# Substitutions in a minibinder against a cyanobacterial SprT-like protein

Our target is an SprT-like domain-containing protein from Cyanophyceae.

Target sequence: MNRLLGDINTRIPSLQPFTKKIKYDPAKFNPSPKDPRKRNWRGYVTGWPIHGEPPLKCWISDRAFSNTNVLNRTVRHEIWHLIQRHHPAIYGPSGSLREFDAHLRDLENRHGFRLNPAEKFLSLKEMEKNWRATQTEPHWKKNLKSFQRSNFQKRYNTVLKQTCNELKDTEFRTHKDYSRICGPVVNTFPYM

Starting binder: MLSMIVPFKGNAETFAKRLIPALKEKDDEELKIIIKELKYEGNRWYLKLEIEVDNEKHEIEIYINDDGTLSFSSDDEGISMFMFDIIIEIEE

A model of the two together, with the target as the first chain:
């Protein structure tokens, strides 16, 4: 992990304030009454960079270390959560918006790393699930500005279409979740 | 007002010259970007932007310092996230 964080800091110095918050600690993933499935998580972020709040921290679990691609995507995903924590008016009230945006950004990432199809399909499913949850929340309806909602909507539509097209020639084409999520956006091409 | 300070790689002039095309690439009908000012102030580059979206104008001031730090201030968190996206794209 220290080599990956060092490589990120060298290539993308603007992320140094966030990468320094990232710690490896498997004990932070022991289940609790509030989070009984915590052992299945790859990483998580707590706290806020706000006076009087618990300090901002990020933890990475053993589950992120299955291979270098999974570790890289996990660290990048949690960095976005760290950046989101600096923007509490947009991201503070809504965990589903934070997860939607982080997975959206994982799929938008045109630079630096490539998701394998399984990780891409995972993020597609998580992005769409959290998008639907976000749409029902008072925070989305009442607290976000029109241009903020418009930006999330435009990015979602673009990434959804692009990701569905990238997965259509994979083993995931026949998965029920692919059909549900991607059916509306990939049937417009006449040769398909 | 949101204020962010981050390091960057390389010299300030090179970063400033990469930032301008990256901003122009994002300019479109729904999000208009006007560069109001760009000047060197002896130890830093100063950039003043106007971003117009949904008929709202947002002013952003960016300082690209010779010491290897970049700072910007914005009146909106959405604009701040947009600036983070651009800064990261330049470095990748």
């Amino acid at each position: 992990m220290n080599r990956l964080l060092g490589d990120i800091n060298t290539r993308i110095p603007s992320l140094q304030p966030f990468t320094k918050k990232i710690k490896y600690d498997p004990a932070k993933f022991n289940p609790s009454p509030k989070d009984p499935r915590k052992r299945n998580w790859r990483g998580y972020v707590t706290g806020w960079p706000i006076h009087g709040e618990p300090p901002l921290k990020c933890w990475i679990s053993d589950r992120a270390f299955s291979n270098t691609n999974v570790l890289n995507r996990t660290v990048r995903h949690e960095i976005w959560h760290l950046i989101q924590r600096h923007h509490p008016a947009i991201y503070g009230p809504s965990g589903s918006l934070r997860e939607f945006d982080a997975h959206l950004r994982d799929l938008e990432n045109r630079h630096g790393f490539r998701l394998n199809p399984a990780e891409k399909f995972l993020s597609l499913k998580e992005m769409e699930k959290n998008w639907r949850a976000t749409q029902t929340e008072p925070h989305w309806k009442k607290n976000l500005k029109s241009f903020q909602r418009s930006n999330f909507q435009k990015r979602y539509n673009t990434v959804l279409k692009q990701t569905c097209n990238e997965l259509k020639d994979t083993e995931f084409r026949t998965h029920k979740d692919y059909s549900r999520i991607c059916g509306p956006v990939v049937n417009t091409f006449p040769y398909m | 007002m949101l204020s962010m300070i981050v390091p960057f790689k390389g010299n300030a002039e090179t970063f400033a010259k990469r930032l301008i095309p990256a901003l122009k690439e994002k300019d479109d009908e729904e999000l208009k970007i006007i560069i109001k000012e760009l000047k060197y102030e002896g130890n830093r580059w100063y950039l003043k932007l106007e971003i117009e979206v949904d008929n709202e104008k947002h002013e952003i001031e960016i300082y690209i310092n010779d010491d290897g730090t970049l700072s910007f201030s914005s009146d909106d968190e959405g604009i701040s996230m947009f600036m983070f996206d651009i800064i990261i794209e330049i470095e990748e």

Every structure here is a computer model, and every effect on binding is predicted from those models, not measured.

## Step 1: M4I/G78A

We begin with two binder residues that contribute little. M4, on strand 1, grazes target F18 and H86, while G78, on helix 2, grazes target I90 and Q148. The predicted direction for binding with M4I/G78A is upward, so this becomes the current lead.

I4 makes no lasting contact, but A78 nestles against target K145, F147 and Q148. Its methyl group plausibly fills a small gap, though we cannot separate the two substitutions.

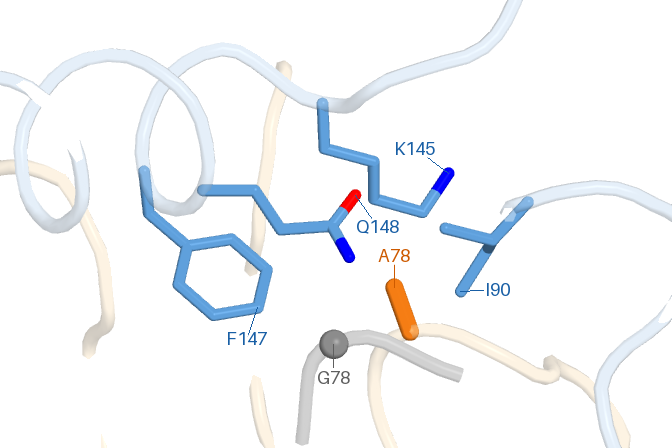
G78A beside target I90, K145, F147 and Q148, with the old side chain gray, the new one orange and target residues blue. The close-ups each come from a single predicted structure, whose polar contacts are dashed; the text goes by what most predictions agree on, which may be fewer bonds.

## Step 2: F8V/D76H

In the binder's loops, F8 brushes target P13 and D76 forms a salt bridge with target K145. With F8V/D76H, predicted affinity stays about where it was, and we keep the current lead.

V8 remains peripheral, and H76 rests against target K145. Packing may compensate for the lost charge pair.

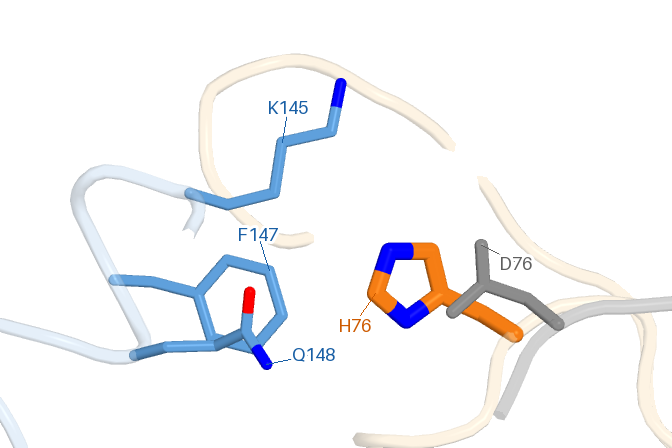
D76H near target K145, F147 and Q148.

## Step 3: P7M/E77Y

P7, on strand 1, lies against target P13 and Q16 and shares a backbone hydrogen bond with S14. E77, on helix 2, contacts target H87 through I90, hydrogen-bonding to the backbone of A89 and I90. If we make P7M/E77Y, binding is predicted to be poorer.

M7 preserves proline's contacts. Y77 keeps the packing but loses the hydrogen bonds, which suggests that this stretch of target backbone prefers a carboxylate.

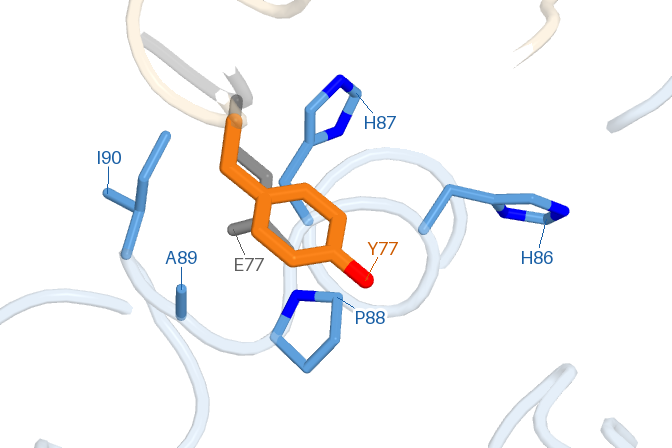
E77Y alongside target H86 through I90.

## Step 4: E77I/S80N

Now that glutamate changes together with S80, a helical turn away, which hydrogen-bonds to target H87. With E77I/S80N, the binder is expected to hold the target far less avidly.

N80 still bonds to target H87, whereas I77 touches only H87 and A89. Isoleucine's side chain cannot accept hydrogen bonds, making it the likelier culprit.

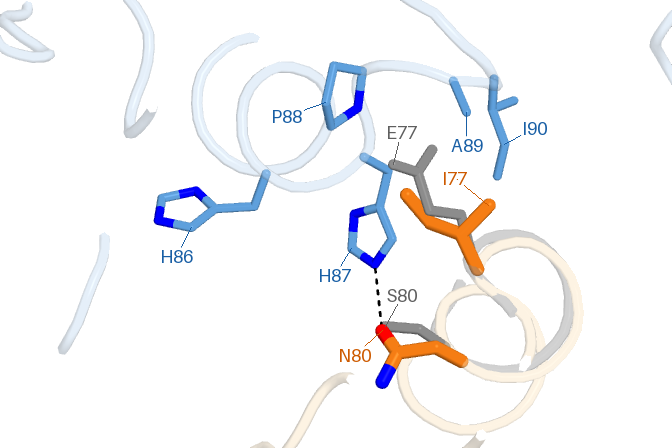
E77I/S80N facing target H86 through I90.

## Step 5: P7T/L31V/A78N

P7 sits against target P13 and Q16, loop residue L31 against target F147, and A78 against target K145, F147 and Q148. For P7T/L31V/A78N, predicted binding points sharply downward.

T7 and N78 both add hydrogen bonds, to target Q16 and Q148 among others, but V31 nearly loses target F147. The new bonds may not repay the lost packing and the cost of stripping water from polar groups.

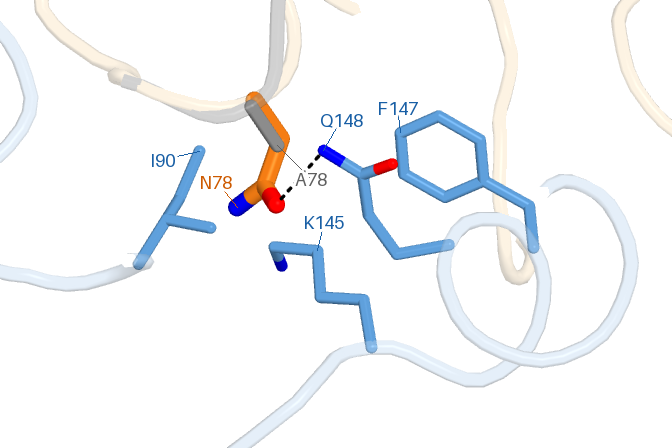
A78N among target I90, K145, F147 and Q148.

## Step 6: P7K/F84G

Here the same proline changes along with F84, whose ring reaches from helix 2 to target F18 and H87. With P7K/F84G, computed affinity falls.

K7 retains the backbone bond and adds a hydrogen bond to target Q16, while G84 loses contact. Removing the ring probably leaves a hollow, and glycine may also loosen the helix.

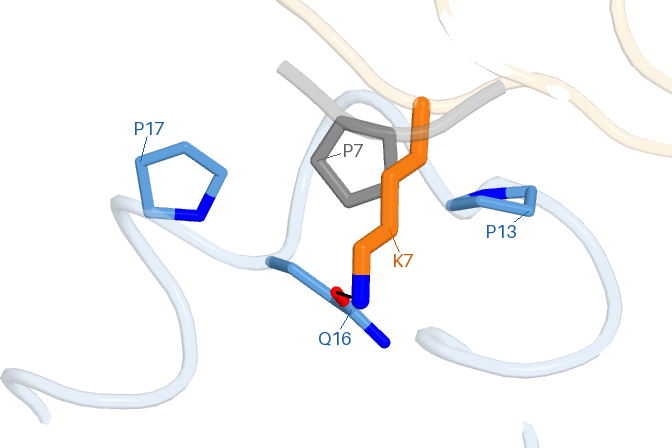
P7K beside target P13, Q16 and P17.

## Step 7: P7Q/D76G

We return to P7, against target P13 and Q16, and D76, paired with target K145. If P7Q/D76G is made, modelled binding is much poorer.

Q7 keeps its backbone bond but lets go of target Q16, and G76 has no stable partner. Unlike the earlier histidine, glycine offers nothing in place of the salt bridge, which may explain part of the drop.

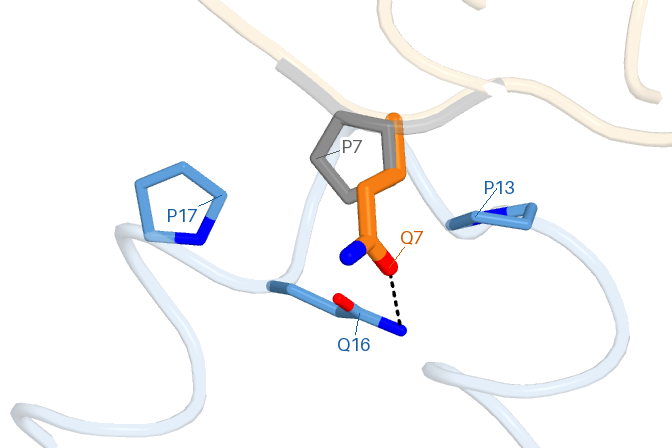
P7Q near target P13, Q16 and P17.

## Step 8: D54N/E92Y

Loop residue D54 touches target K145 and hydrogen-bonds to S146. E92, at the binder's C-terminus, contacts target I12 and H111 and forms a salt bridge with R76. With D54N/E92Y, the prediction is a less avid binder.

N54 only skims its former partners, and Y92 leans on target R110 and H111 without polar bonds. Both substitutions remove negative charge near basic target residues, a plausible reason for the loss.

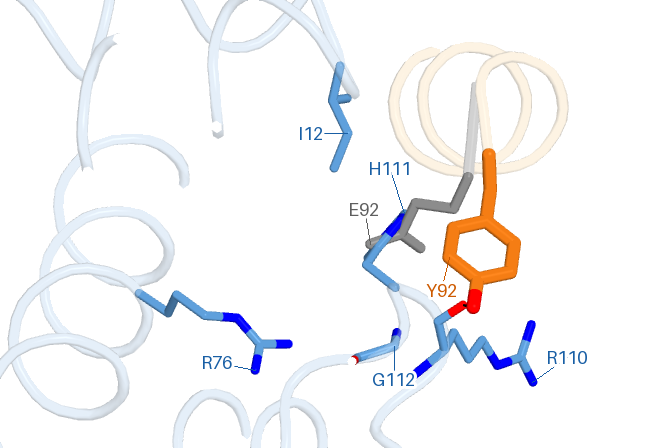
E92Y with target I12, R76, R110 and H111.

## Step 9: P7V/F8E/D76Q

P7 holds the backbone bond to target S14, F8 grazes target P13, and D76 pairs with target K145. The computed direction for binding with P7V/F8E/D76Q is downward.

All the new residues make only glancing contact, and the bond to target S14 passes to binder V6. The strand appears to slip, which could compound the loss of the salt bridge.

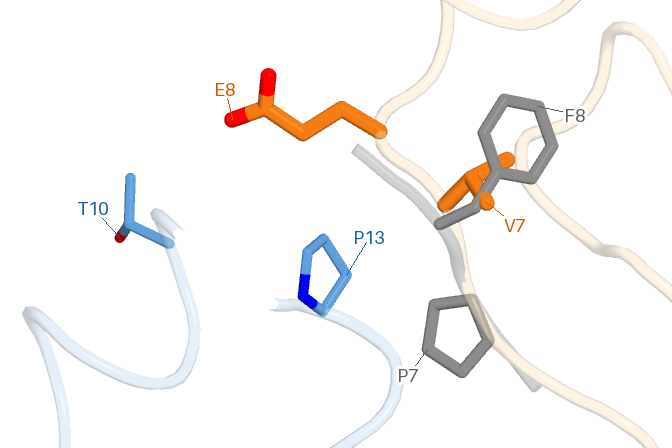
P7V/F8E near target T10 and P13, with the old binder laid onto the new pose.

## Step 10: F8L/D85R

F8 sits loosely by target P13, and D85, on helix 2, forms a salt bridge with target R105. With F8L/D85R, predicted affinity is essentially unchanged, so the current lead still dates from step 1.

L8 stays marginal. R85 lies against target W80, near the like charge of R155, while binder E92 switches from target R76 to R105. That exchange may cushion the charge reversal.

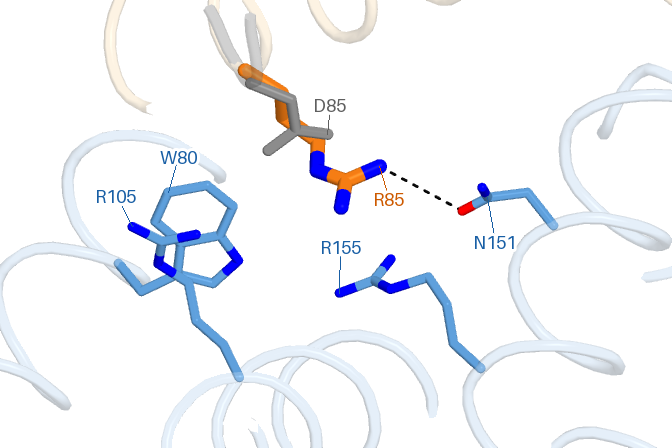
D85R among target W80, R105, N151 and R155.

## Step 11: E77M/E89D

On helix 2, E77 bonds to the backbone of target A89 and I90, and E89 pairs with target R110. If we make E77M/E89D, binding is expected to be poorer.

Like tyrosine, M77 preserves the packing without the hydrogen bonds, again suggesting that shape alone is insufficient. The shorter D89 loses its salt bridge, which could also contribute.

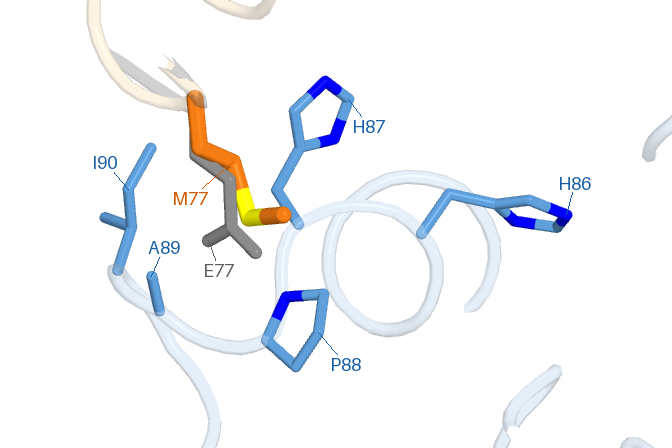
E77M alongside target H86 through I90.

## Step 12: I5V/L31Y

I5, on strand 1, just reaches target P17, while L31 rests on target F147. With I5V/L31Y, the models suggest the binder may well bind much as before, and the current lead stands.

V5 has no regular contact, and Y31 merely brushes target N151. Binder D54 and D76 now touch target F147, perhaps making up for the leucine.

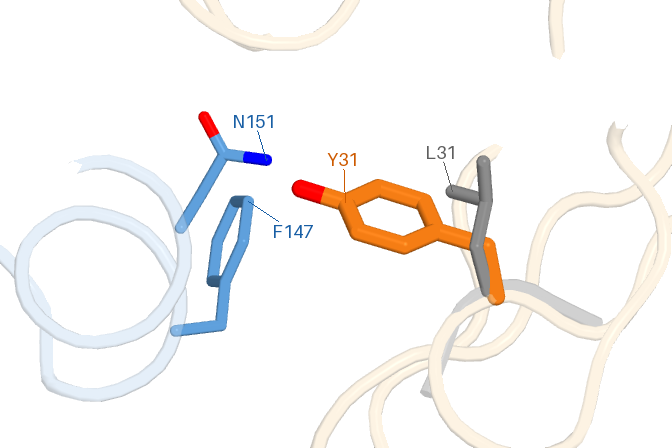
L31Y near target F147 and N151, with the old binder laid onto the new pose.

## Step 13: E77P/S80T/E91V

These helix 2 residues all make hydrogen bonds: E77 to target A89 and I90, S80 to target H87, and E91 to target S14. For E77P/S80T/E91V, the predicted direction for binding is steeply downward.

P77 and T80 scarcely reach the target, V91 disengages, and even binder P7 loses its backbone bond. Removing polar anchors at both ends of the helix probably unsettles the whole interface.

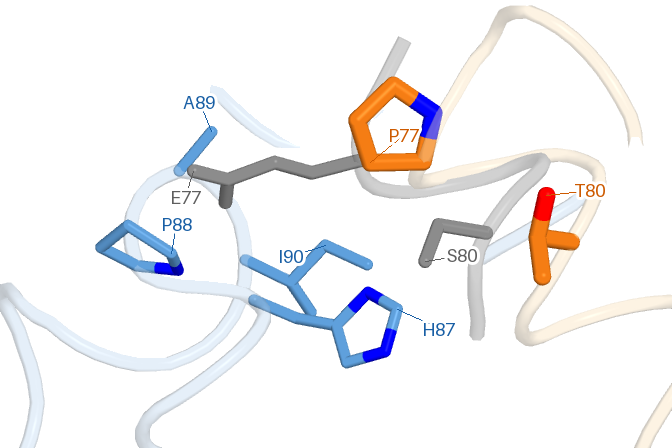
E77P/S80T facing target H87 through I90.

## Step 14: D54E/I88L

D54 contacts target K145 and S146, while I88, on helix 2, sits against target L15 and W80. With D54E/I88L, predicted affinity rises, and both substitutions join the current lead.

E54 keeps its contact with target K145 and its bond to the S146 backbone. L88 stays on target L15 and leaves W80, and its backbone gains a hydrogen bond to target H111. Leucine generally suits helices better than isoleucine and may seat this one better, but either substitution could be responsible.

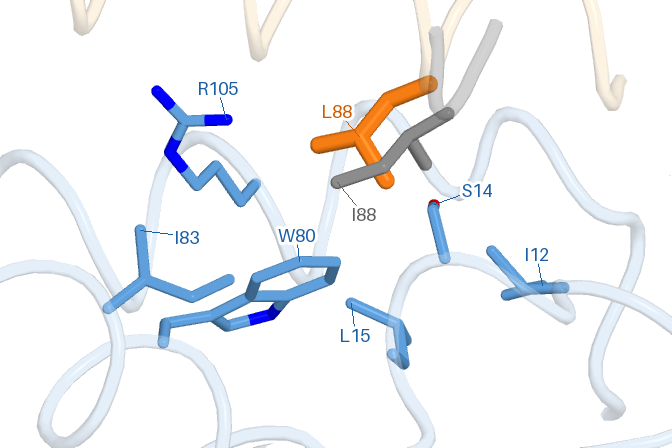
I88L among target I12, S14, L15, W80, I83 and R105.

## Step 15: L31I/E54D/M81L

L31 touches target F147, E54 holds target K145 and S146, and M81, on helix 2, meets target I83 and H87. If L31I/E54D/M81L is made, computed binding is poorer.

I31 retains target F147, and L81 trades target I83 for I90 and Y91. D54 hardly reaches its partners. The shorter acid or the loss of methionine's flexibility could account for the decline.

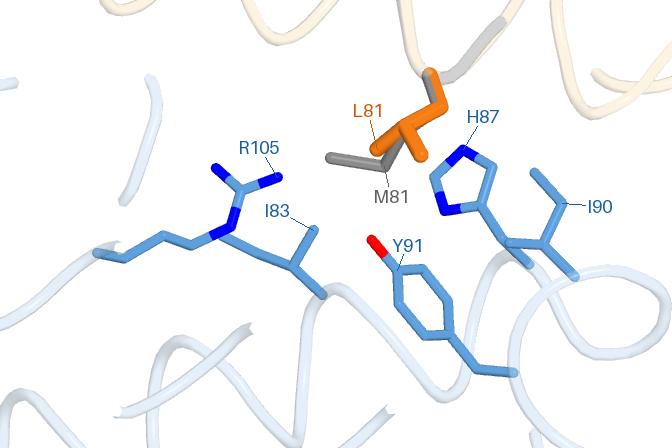
M81L with target I83, H87, I90, Y91 and R105.

## Step 16: F8V/G10Y/E61N

F8 grazes target P13, while neither loop residue G10 nor E61, on strand 4, has a lasting target contact. With F8V/G10Y/E61N, the binder is predicted to bind more avidly, and we carry all three into the current lead.

The new residues engage the target no more than the old ones did. Elsewhere, binder P7 picks up target P17 and binder M81 picks up target Y91. The effect may be indirect, since the contacts do not really explain it.

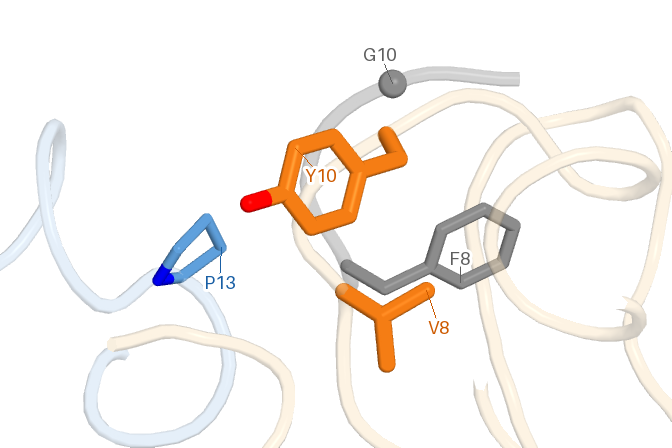
F8V/G10Y shown with target P13.

## Step 17: E30D/V53T

Loop residue E30 lies against target S146 and F147 and hydrogen-bonds to S146 and S150. V53, on strand 3, also touches target F147. With E30D/V53T, modelled binding heads downward.

D30 loses target S150, T53 adds target K145, and neighboring binder E54 loses its contacts. Shorter reach and added polarity beside the phenylalanine ring may both hurt.

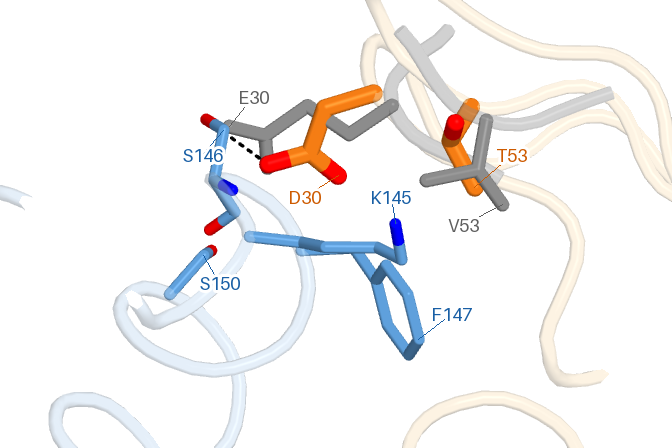
E30D/V53T near target K145, S146, F147 and S150.

## Step 18: S80L/E89I/E91M

S80 hydrogen-bonds to target H87, E89 now only brushes target R110, and E91 touches target I12 and hydrogen-bonds to S14. With S80L/E89I/E91M, the binder is expected to bind far less avidly.

L80 and I89 find no stable partners, and M91 touches only target P13. These hydrophobic side chains apparently cannot replace the lost hydrogen bonds.

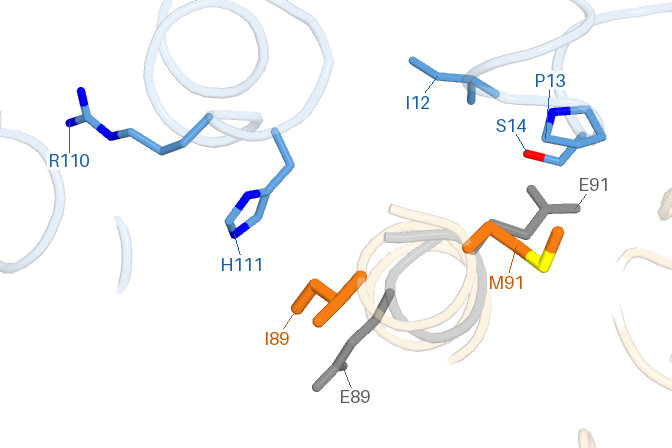
E89I/E91M with target I12, P13, S14, R110 and H111.

## M4I/F8V/G10Y/D54E/E61N/G78A/I88L together

Our best design is the lead from step 16, which also carries the substitutions from steps 1 and 14. Its interface is modelled with confidence, and it is predicted to bind far better than the starting binder.

Final binder: MLSIIVPVKYNAETFAKRLIPALKEKDDEELKIIIKELKYEGNRWYLKLEIEVENEKHEINIYINDDGTLSFSSDDEAISMFMFDIILEIEE

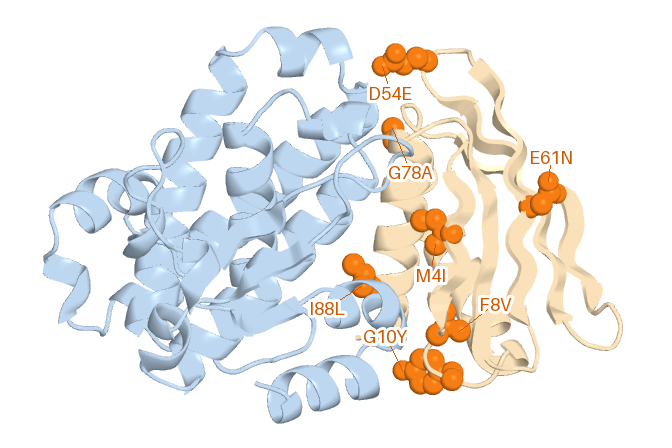
The final complex, with the target pale blue, the binder pale orange and side chains that differ from the start as orange spheres.

So what does this target want? Because the substitutions came in groups, our lessons about single positions are inferences.

The predictions favor a helix with polar anchors at both ends. Glutamate at binder position 77, bonding to the backbone of target A89 and I90, has the best support: every step that replaces it fares worse. Binder S80, against target H87, and binder E91, against target S14, also look worth keeping. Between the ends, the models favor nonpolar side chains: a small A78, a flexible M81, an aromatic F84 and L88.

Flanking that helix, they favor binder P7 beside target P13 through P17. Around target K145 through S150, they favor the long acids E30 and E54, with nonpolar V53 against target F147. Binder positions 8 and 85 appear more tolerant.

The predictions argue against trading the polar anchors for hydrophobic residues, putting glycine at binder positions 76 or 84, and shortening or neutralizing the acids at the rim. They also caution that extra hydrogen bonds alone need not make a better design.